The surface this antibody Fv covers is a patch of strands, loops and short helical stretches, where aromatic side chains mix with charged ones. It belongs to a PPPDE domain-containing protein from Aspergillaceae, possibly represented here by a single domain. All structures and shifts in binding come from computation, and none has been checked by experiment.

Target: MSIKVSILVFKGDPLDYTKYRHTALFFEFPNGSTCTMHVEGAAGFFEFKTIDNYNPERSRSLTNKLIVAVLQDHISEEAIRGVVSRTPVKNTRQDMDWNCQNWVGDALARMVNSGHLNAAQKASAIDRMTDACLDAVDE

Starting design: VH: QVQLVQSGSEVKKPGASVTVSCKASGYNFTSGFMHWVRQAPGQGLEWIGWILTHNGKTNYGQKFEDRVSMTRETSISTAYMELRSLRSDDTAVYYCLTIFPGGFGSLGYWGQGTLVTVSS VL: DIQMTQSPSTLSASVGDRVTITCRASQTVDDFLAWYQQKPGKAPNILIYKDGNLANGVPARFSGGGSGTEFTLTISGLQPDDFATYYCQQSGNGRLTFGQGTKVEIK

A model of the two together, with the target as the first chain:
């Protein structure tokens, strides 16, 4: 029984610009529970958050749920939470263009380095996430 | 921590103009929108418009379109709202408000408010 | 602009009551709806933002519901600190609109 990892992409608010589209990691655990992990805020004060048992299918602003991978059976919920939750949140003056989309990329890179994903799975996921964000309609 | 500090209260005569300033600190000023909202005594909240602080793009409420100008000075992290051709029903507390785009709608931070009184 | 209509305009309740405030939009908004609490002489504070999310530090007795054109704020087990005016706010068309407010008063 395996953990499923997806990227959630949401319309931007108040304008649907590429940069304002929100992204999050969505984990579906074998016991039926879920965990959504992301950063929220703005440049200089992003904050890591988790949402247990969030149902993205109820959101009217959700544009995509992009499957990243089904993980190997030995990978535990605890291992995932430990790796993803320690993904750096970049709030320095040099990080002015860094946002939630970059955090998802950084978190996926950490999962690759921990053996949870391979580099091809990460690259495919980031490409699809980028394409989904470029679909923003108000630019 | 995010702070929005507004300029002091103003007393104006009908037909004059007022400019309210809003100095931001504790975040990247160019990362989102600065909104302006007013509240007349005993009344509800009324949106005036927003400015996108990155590029200066504006969007004004239909009621204000002919009388309002919003600008910003990024070097001092300050937004400005000018309301022209004042009349007595423009008497209100004027707030700046930053609502960060992204995520699940980051926290809304409000300035302390600026009372503008328009009286003959 | 999208019109937001709150009901009721005033609500009298006792500590411990469950209260519900309704906000109706003149056209569909996505889940870009927020709820604010305002106490006299102070700027509003956000309670609920996009998709019913509780803002940091807001007690779990507050909840947001609804979608499309009809939205609710529910306070389960009203406390003395909750007597205030509440506003909904939408941004689904790139422009903000507030409801006219609901004053929650002690019975």

Numbering is sequential along each chain. At the start, VH F104 in CDR-H3 lies against target F10, H22, H38, I51 and Y54, while VH F33 covers target P14, L15 and Y20. VL supplies mostly polar contacts. Each trial is compared with the reference, the best design so far, initially the starting one.

## Trial 1: VH 101 and VL 91

Changing P to F at VH position 101 and S to E at VL position 91 gives a far poorer predicted binder. VH P101 rests on target Y20 and VL S91 hydrogen-bonds to target D13, but the variant cannot be placed reliably. Losing proline may loosen CDR-H3, and glutamate may repel the aspartate.

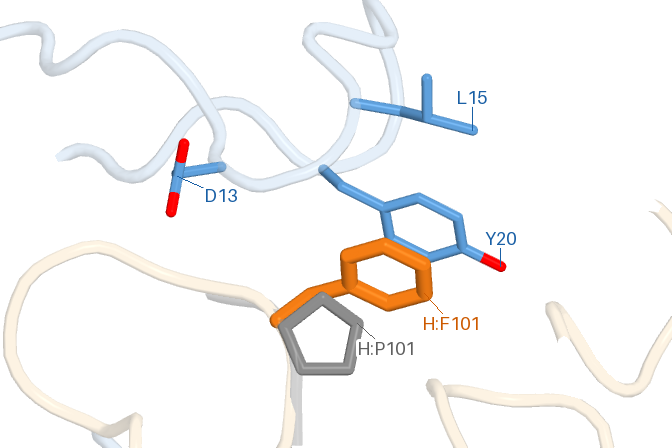
P to F at VH position 101 near target D13, L15 and Y20, with the old side chain gray, the new orange and target residues blue. In every panel, a dashed line is a polar contact in that particular model; the discussion ignores those that don't recur across predictions.

## Trial 2: VH 54 and 105

With H to Y at VH position 54 and G to A at VH position 105, the design is predicted to bind more tightly and becomes the reference. Neither old residue has a steady contact. Now the tyrosine grazes target K19 and the alanine meets target G41, perhaps filling a small gap. VH G102 gains a backbone hydrogen bond with target D13, while VH G103 loses one to target H22.

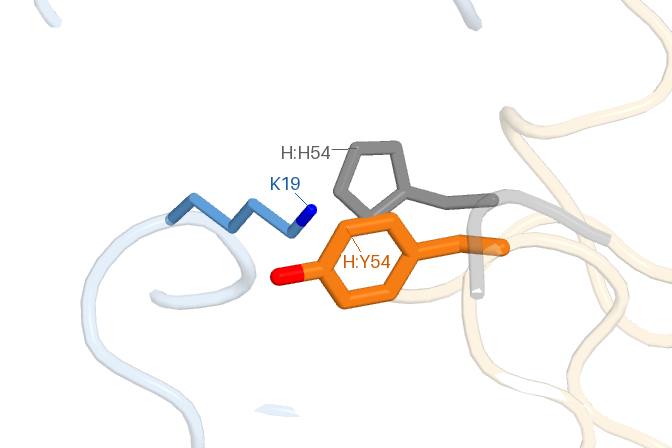
H to Y at VH position 54, beside target K19.

## Trial 3: VH 28 and 100

The combination of N to T at VH position 28 and F to L at VH position 100 underperforms heavily in silico. The two positions still touch target M96 and A42, respectively, so their own contacts explain little. Nearby, VH G102 loses its bond with target D13 and VH A105 leaves target G41, suggesting that the phenylalanine may brace CDR-H3.

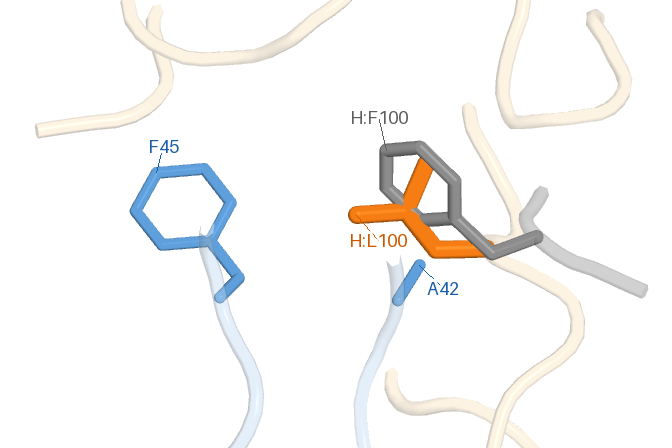
F to L at VH position 100, with target A42 and F45.

## Trial 4: VH 103 and VL 93

Introducing G to K at VH position 103 and N to S at VL position 93 is predicted to be advantageous, and both enter the reference. Where glycine only brushes target D13, lysine lies along target F10 and hydrogen-bonds to target Y54, S59 and S61. Its long hydrocarbon stem and terminal amine suit an aromatic wall ending in hydroxyl groups. VL 93 has no steady contact either way, making lysine the likelier contributor.

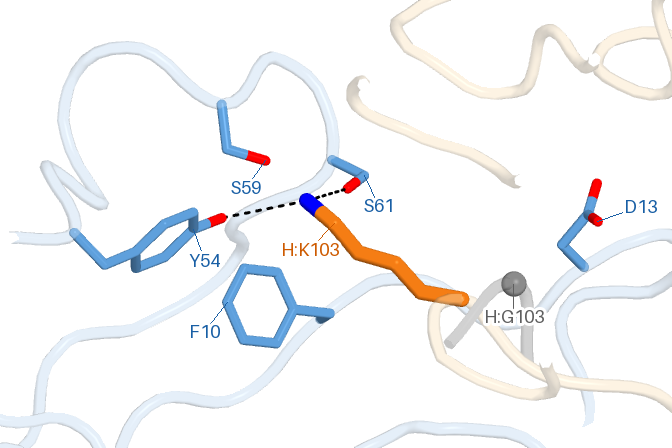
G to K at VH position 103 among target F10, D13, Y54, S59 and S61.

## Trial 5: VH 54 and 103

Reverting Y to H at VH position 54 and K to G at VH position 103 is far inferior by the score. VH 54 stays marginal near target K19, whereas glycine gives up the lysine's contact with target F10 and its hydrogen bonds. This again points to the lysine without isolating it.

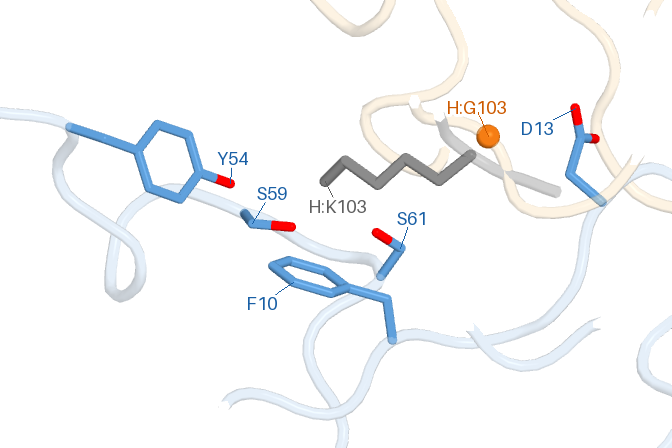
K to G at VH position 103, with target F10, D13, Y54, S59 and S61.

## Trial 6: VH 33 and 104

Together, F to I at VH position 33 and F to K at VH position 104 are predicted to be severely damaging. In the reference, VH F33 covers target P14, L15 and Y20, and VH F104 nestles among target F10, H22, H38 and E40. No dependable binding mode emerges without them, plausibly because flat rings fit these surfaces better than branched or charged chains.

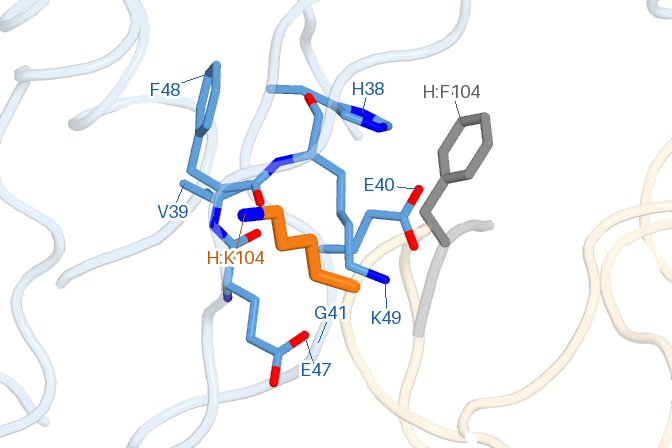
F to K at VH position 104, laid onto the earlier pose near target H38, E40, G41 and E47.

## Trial 7: VH 31 and VL 94

The changes S to D at VH position 31 and G to N at VL position 94 are predicted to be tolerated, and the reference stays. VH 31 only skims target A43 in either form. The asparagine makes fuller contact with target P14, but VH K103 loses its bond to target Y54, possibly offsetting any benefit.

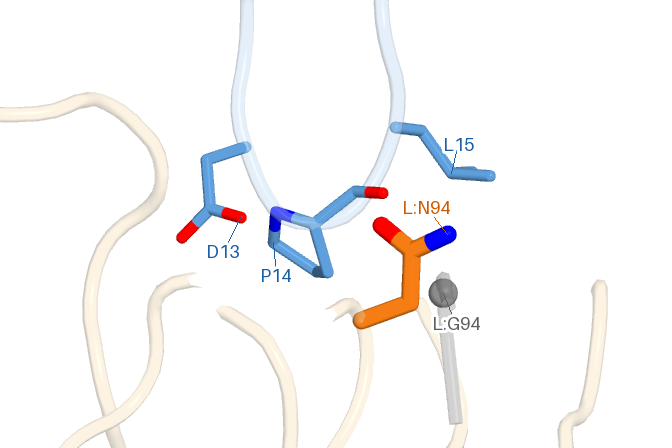
G to N at VL position 94, beside target D13, P14 and L15.

## Trial 8: VH 103 and 104

A variant with K to L at VH position 103 and F to P at VH position 104 is predicted to bind much more weakly. The pose shifts, with leucine taking the phenylalanine's place against target F10, H22 and H38 and proline meeting target Y54. The lysine's side-chain hydrogen bonds vanish, and VH P101 leaves target Y20. Refilling the pocket with another hydrophobic residue seems insufficient when the loop is displaced.

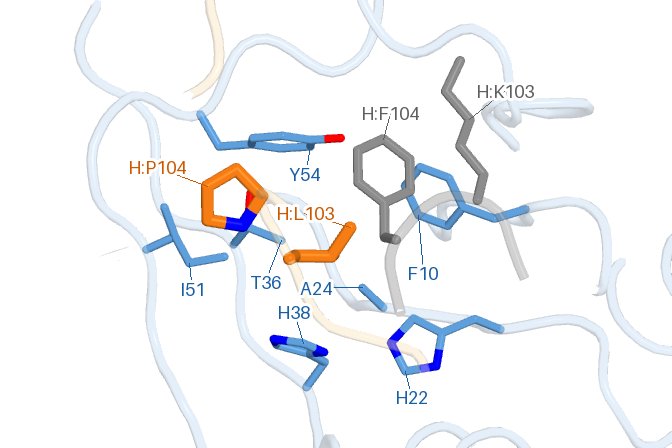
K to L at VH position 103 and F to P at VH position 104, with the old binder laid onto the new pose near target F10, H22, H38 and Y54.

## Trial 9: VH 28 and 57, VL 30

Combining N to Y at VH position 28, K to V at VH position 57 and D to Y at VL position 30 leaves predicted binding about level, and none is retained. VH Y28 reaches beyond target M96 to A43, G44, R93 and the backbone of N91. However, the shorter valine loses target L15, and VL Y30 trades a salt bridge with target K11 for simple contact. Gains and losses may cancel.

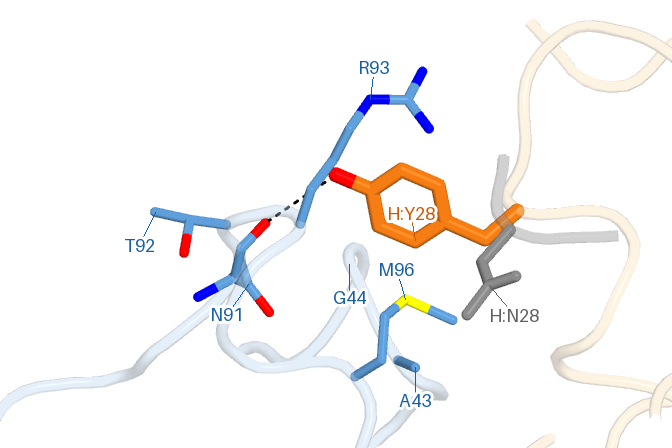
N to Y at VH position 28 among target A43, G44, N91, R93 and M96.

## Trial 10: VH 52 and 105

The pair L to E at VH position 52 and A to Y at VH position 105 underperforms by a wide margin in silico. Glutamate gains a hydrogen bond to target Y20, and tyrosine spreads over target E40 and G41. Yet VH F104 loses its backbone bond with target G41, so the larger ring may crowd the loop. Placing a charge among the target's tyrosines could also be costly.

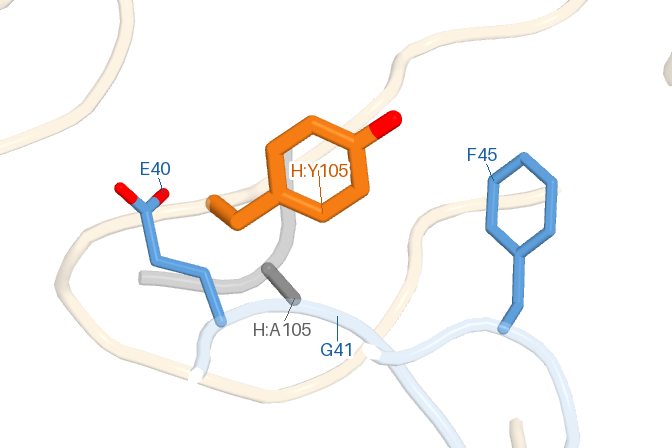
A to Y at VH position 105, with target E40, G41 and F45.

## Trial 11: VH 26 and VL 92

With G to A at VH position 26 and G to D at VL position 92, the score is essentially unchanged, so the reference stands. VH 26 remains at the fringe of target F45, and VL 92 loses a faint contact with target D13. VH F104 also loses its bond with target G41, suggesting that this loss alone need not be serious.

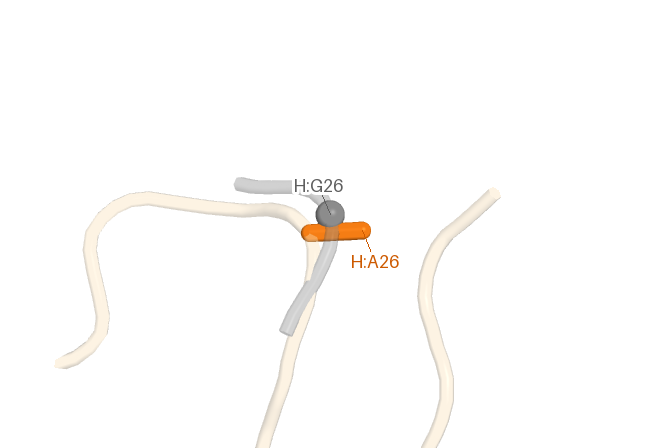
G to A at VH position 26, with no target residue close enough to draw.

## Trial 12: VL 49 and 56

Changing Y to A at VL position 49 and N to D at VL position 56 is predicted to weaken binding sharply. Alanine removes a framework hydrogen bond to target E40. Aspartate turns a hydrogen bond with target K49 into a salt bridge, but sits near the like charge of target E47. Either the missing tyrosine or repulsion could be responsible.

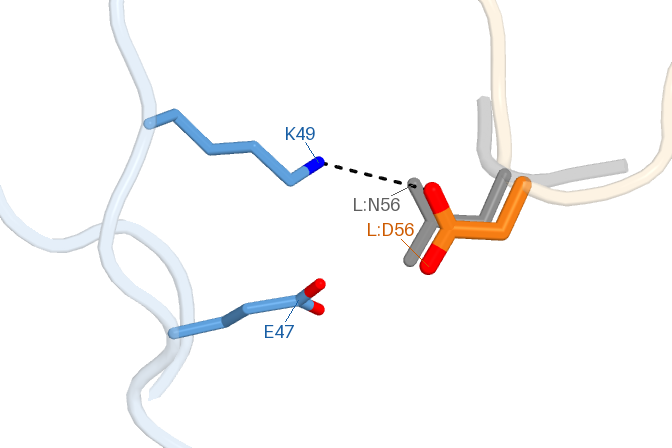
N to D at VL position 56, near target E47 and K49.

## Trial 13: VH 33 and 104

The design carrying F to M at VH position 33 and F to N at VH position 104 is a much poorer predicted binder. As in trial 6, its position on the target is uncertain. Flexible methionine may cover target P14, L15 and Y20 less well, and small, polar asparagine probably underfills the pocket at target F10.

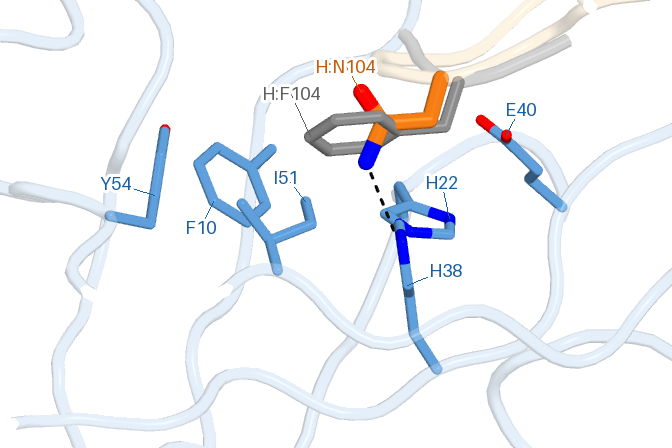
F to N at VH position 104, with target F10, H22, H38, E40, I51 and Y54.

## Trial 14: VH 104 and VL 94

Pairing F to M at VH position 104 with G to S at VL position 94 is predicted to be highly damaging. Again no reliable arrangement results, although VH F33 is intact. VL G94 only grazes target P14 and accepts asparagine in trial 7, so suspicion falls on VH 104, where a greasy chain apparently cannot replace the ring.

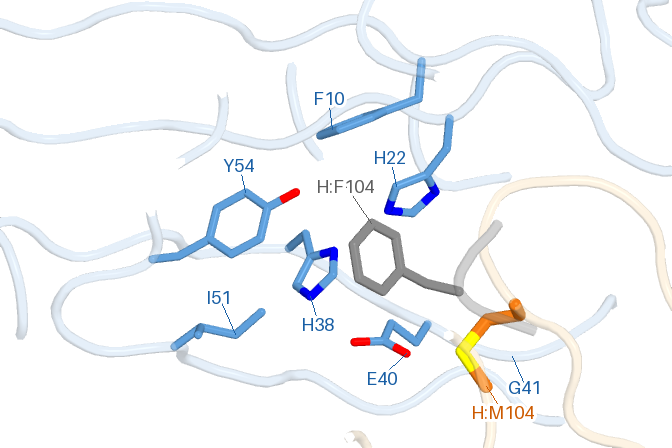
F to M at VH position 104, with target F10, H22, H38 and neighboring residues.

## Trial 15: VH 103, VL 31 and 51

Taken together, K to H at VH position 103, D to Q at VL position 31 and D to L at VL position 51 are markedly inferior by the score. The original side chains form a hydrogen-bond network with target Y54, S59 and S61. Histidine and glutamine keep only glancing contacts, and leucine has no steady one. Dismantling that network probably explains the decline.

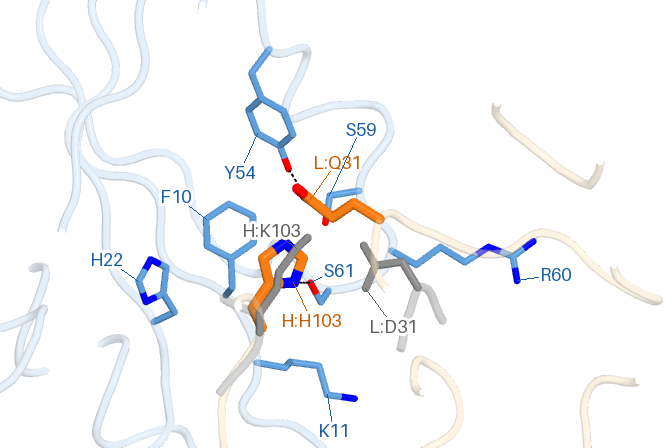
K to H at VH position 103 and D to Q at VL position 31, near target F10, Y54, S59 and S61.

## Trial 16: VH 106, VL 30 and 91

The variant with S to N at VH position 106, D to G at VL position 30 and S to R at VL position 91 outperforms the reference in silico and replaces it. Arginine converts serine's hydrogen bond with target D13 into a salt bridge, a likely source of the gain that fits the opposite result with glutamate in trial 1. VH 106 stays peripheral, and VL G30 forfeits the salt bridge with target K11. VH K103 keeps its bond to target S59 but loses those to Y54 and S61.

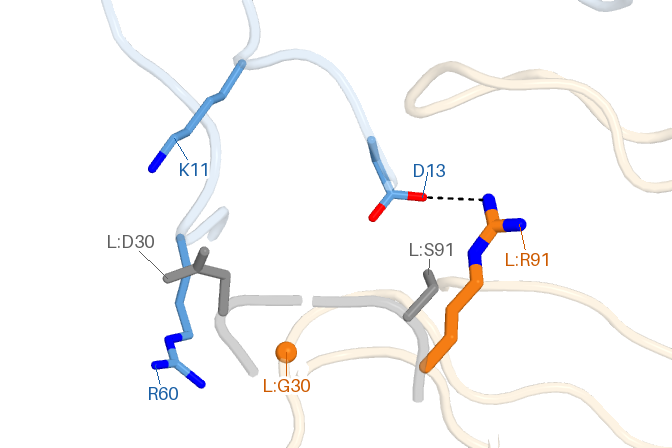
D to G at VL position 30 and S to R at VL position 91, with target K11, D13 and R60.

## What the target favors

The best design overall carries the changes from trials 2, 4 and 16. It has a confidently modelled interface and is predicted to bind far more tightly than the starting design.

Final design: VH: QVQLVQSGSEVKKPGASVTVSCKASGYNFTSGFMHWVRQAPGQGLEWIGWILTYNGKTNYGQKFEDRVSMTRETSISTAYMELRSLRSDDTAVYYCLTIFPGKFANLGYWGQGTLVTVSS VL: DIQMTQSPSTLSASVGDRVTITCRASQTVGDFLAWYQQKPGKAPNILIYKDGNLANGVPARFSGGGSGTEFTLTISGLQPDDFATYYCQQRGSGRLTFGQGTKVEIK

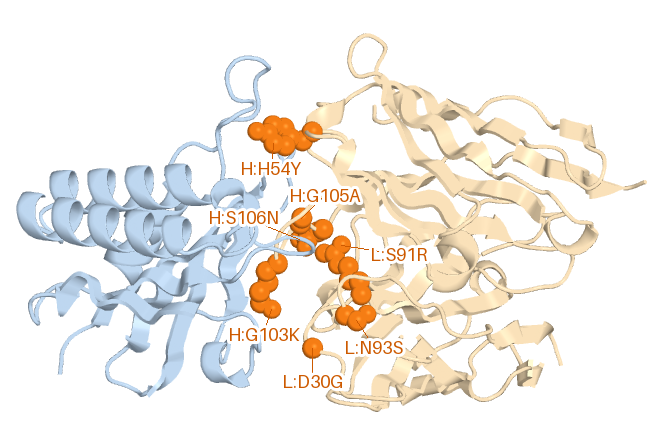
The final complex, with the target pale blue, the binder pale orange and side chains that differ from the start as orange spheres.

Although changes made together leave individual credit uncertain, the predictions most consistently favor phenylalanine at VH 104, against target F10, H22 and H38. Beside it, they favor lysine at VH 103, spanning target F10 to S59, and a small residue at VH 105. They also support keeping VH F33 over target P14, L15 and Y20, along with VH F100 and P101. On VL, they favor arginine at 91 facing target D13, and the hydrogen-bonding D31, Y49 and D51.

VH 26 and 31 and VL 30 and 92 appear more permissive, and extra contacts at the rim bring no assured benefit. The predictions argue against removing the central rings, adding bulk at VH 105, stripping polar partners from target Y54, S59 and S61, or pointing acidic side chains at target D13 or E47.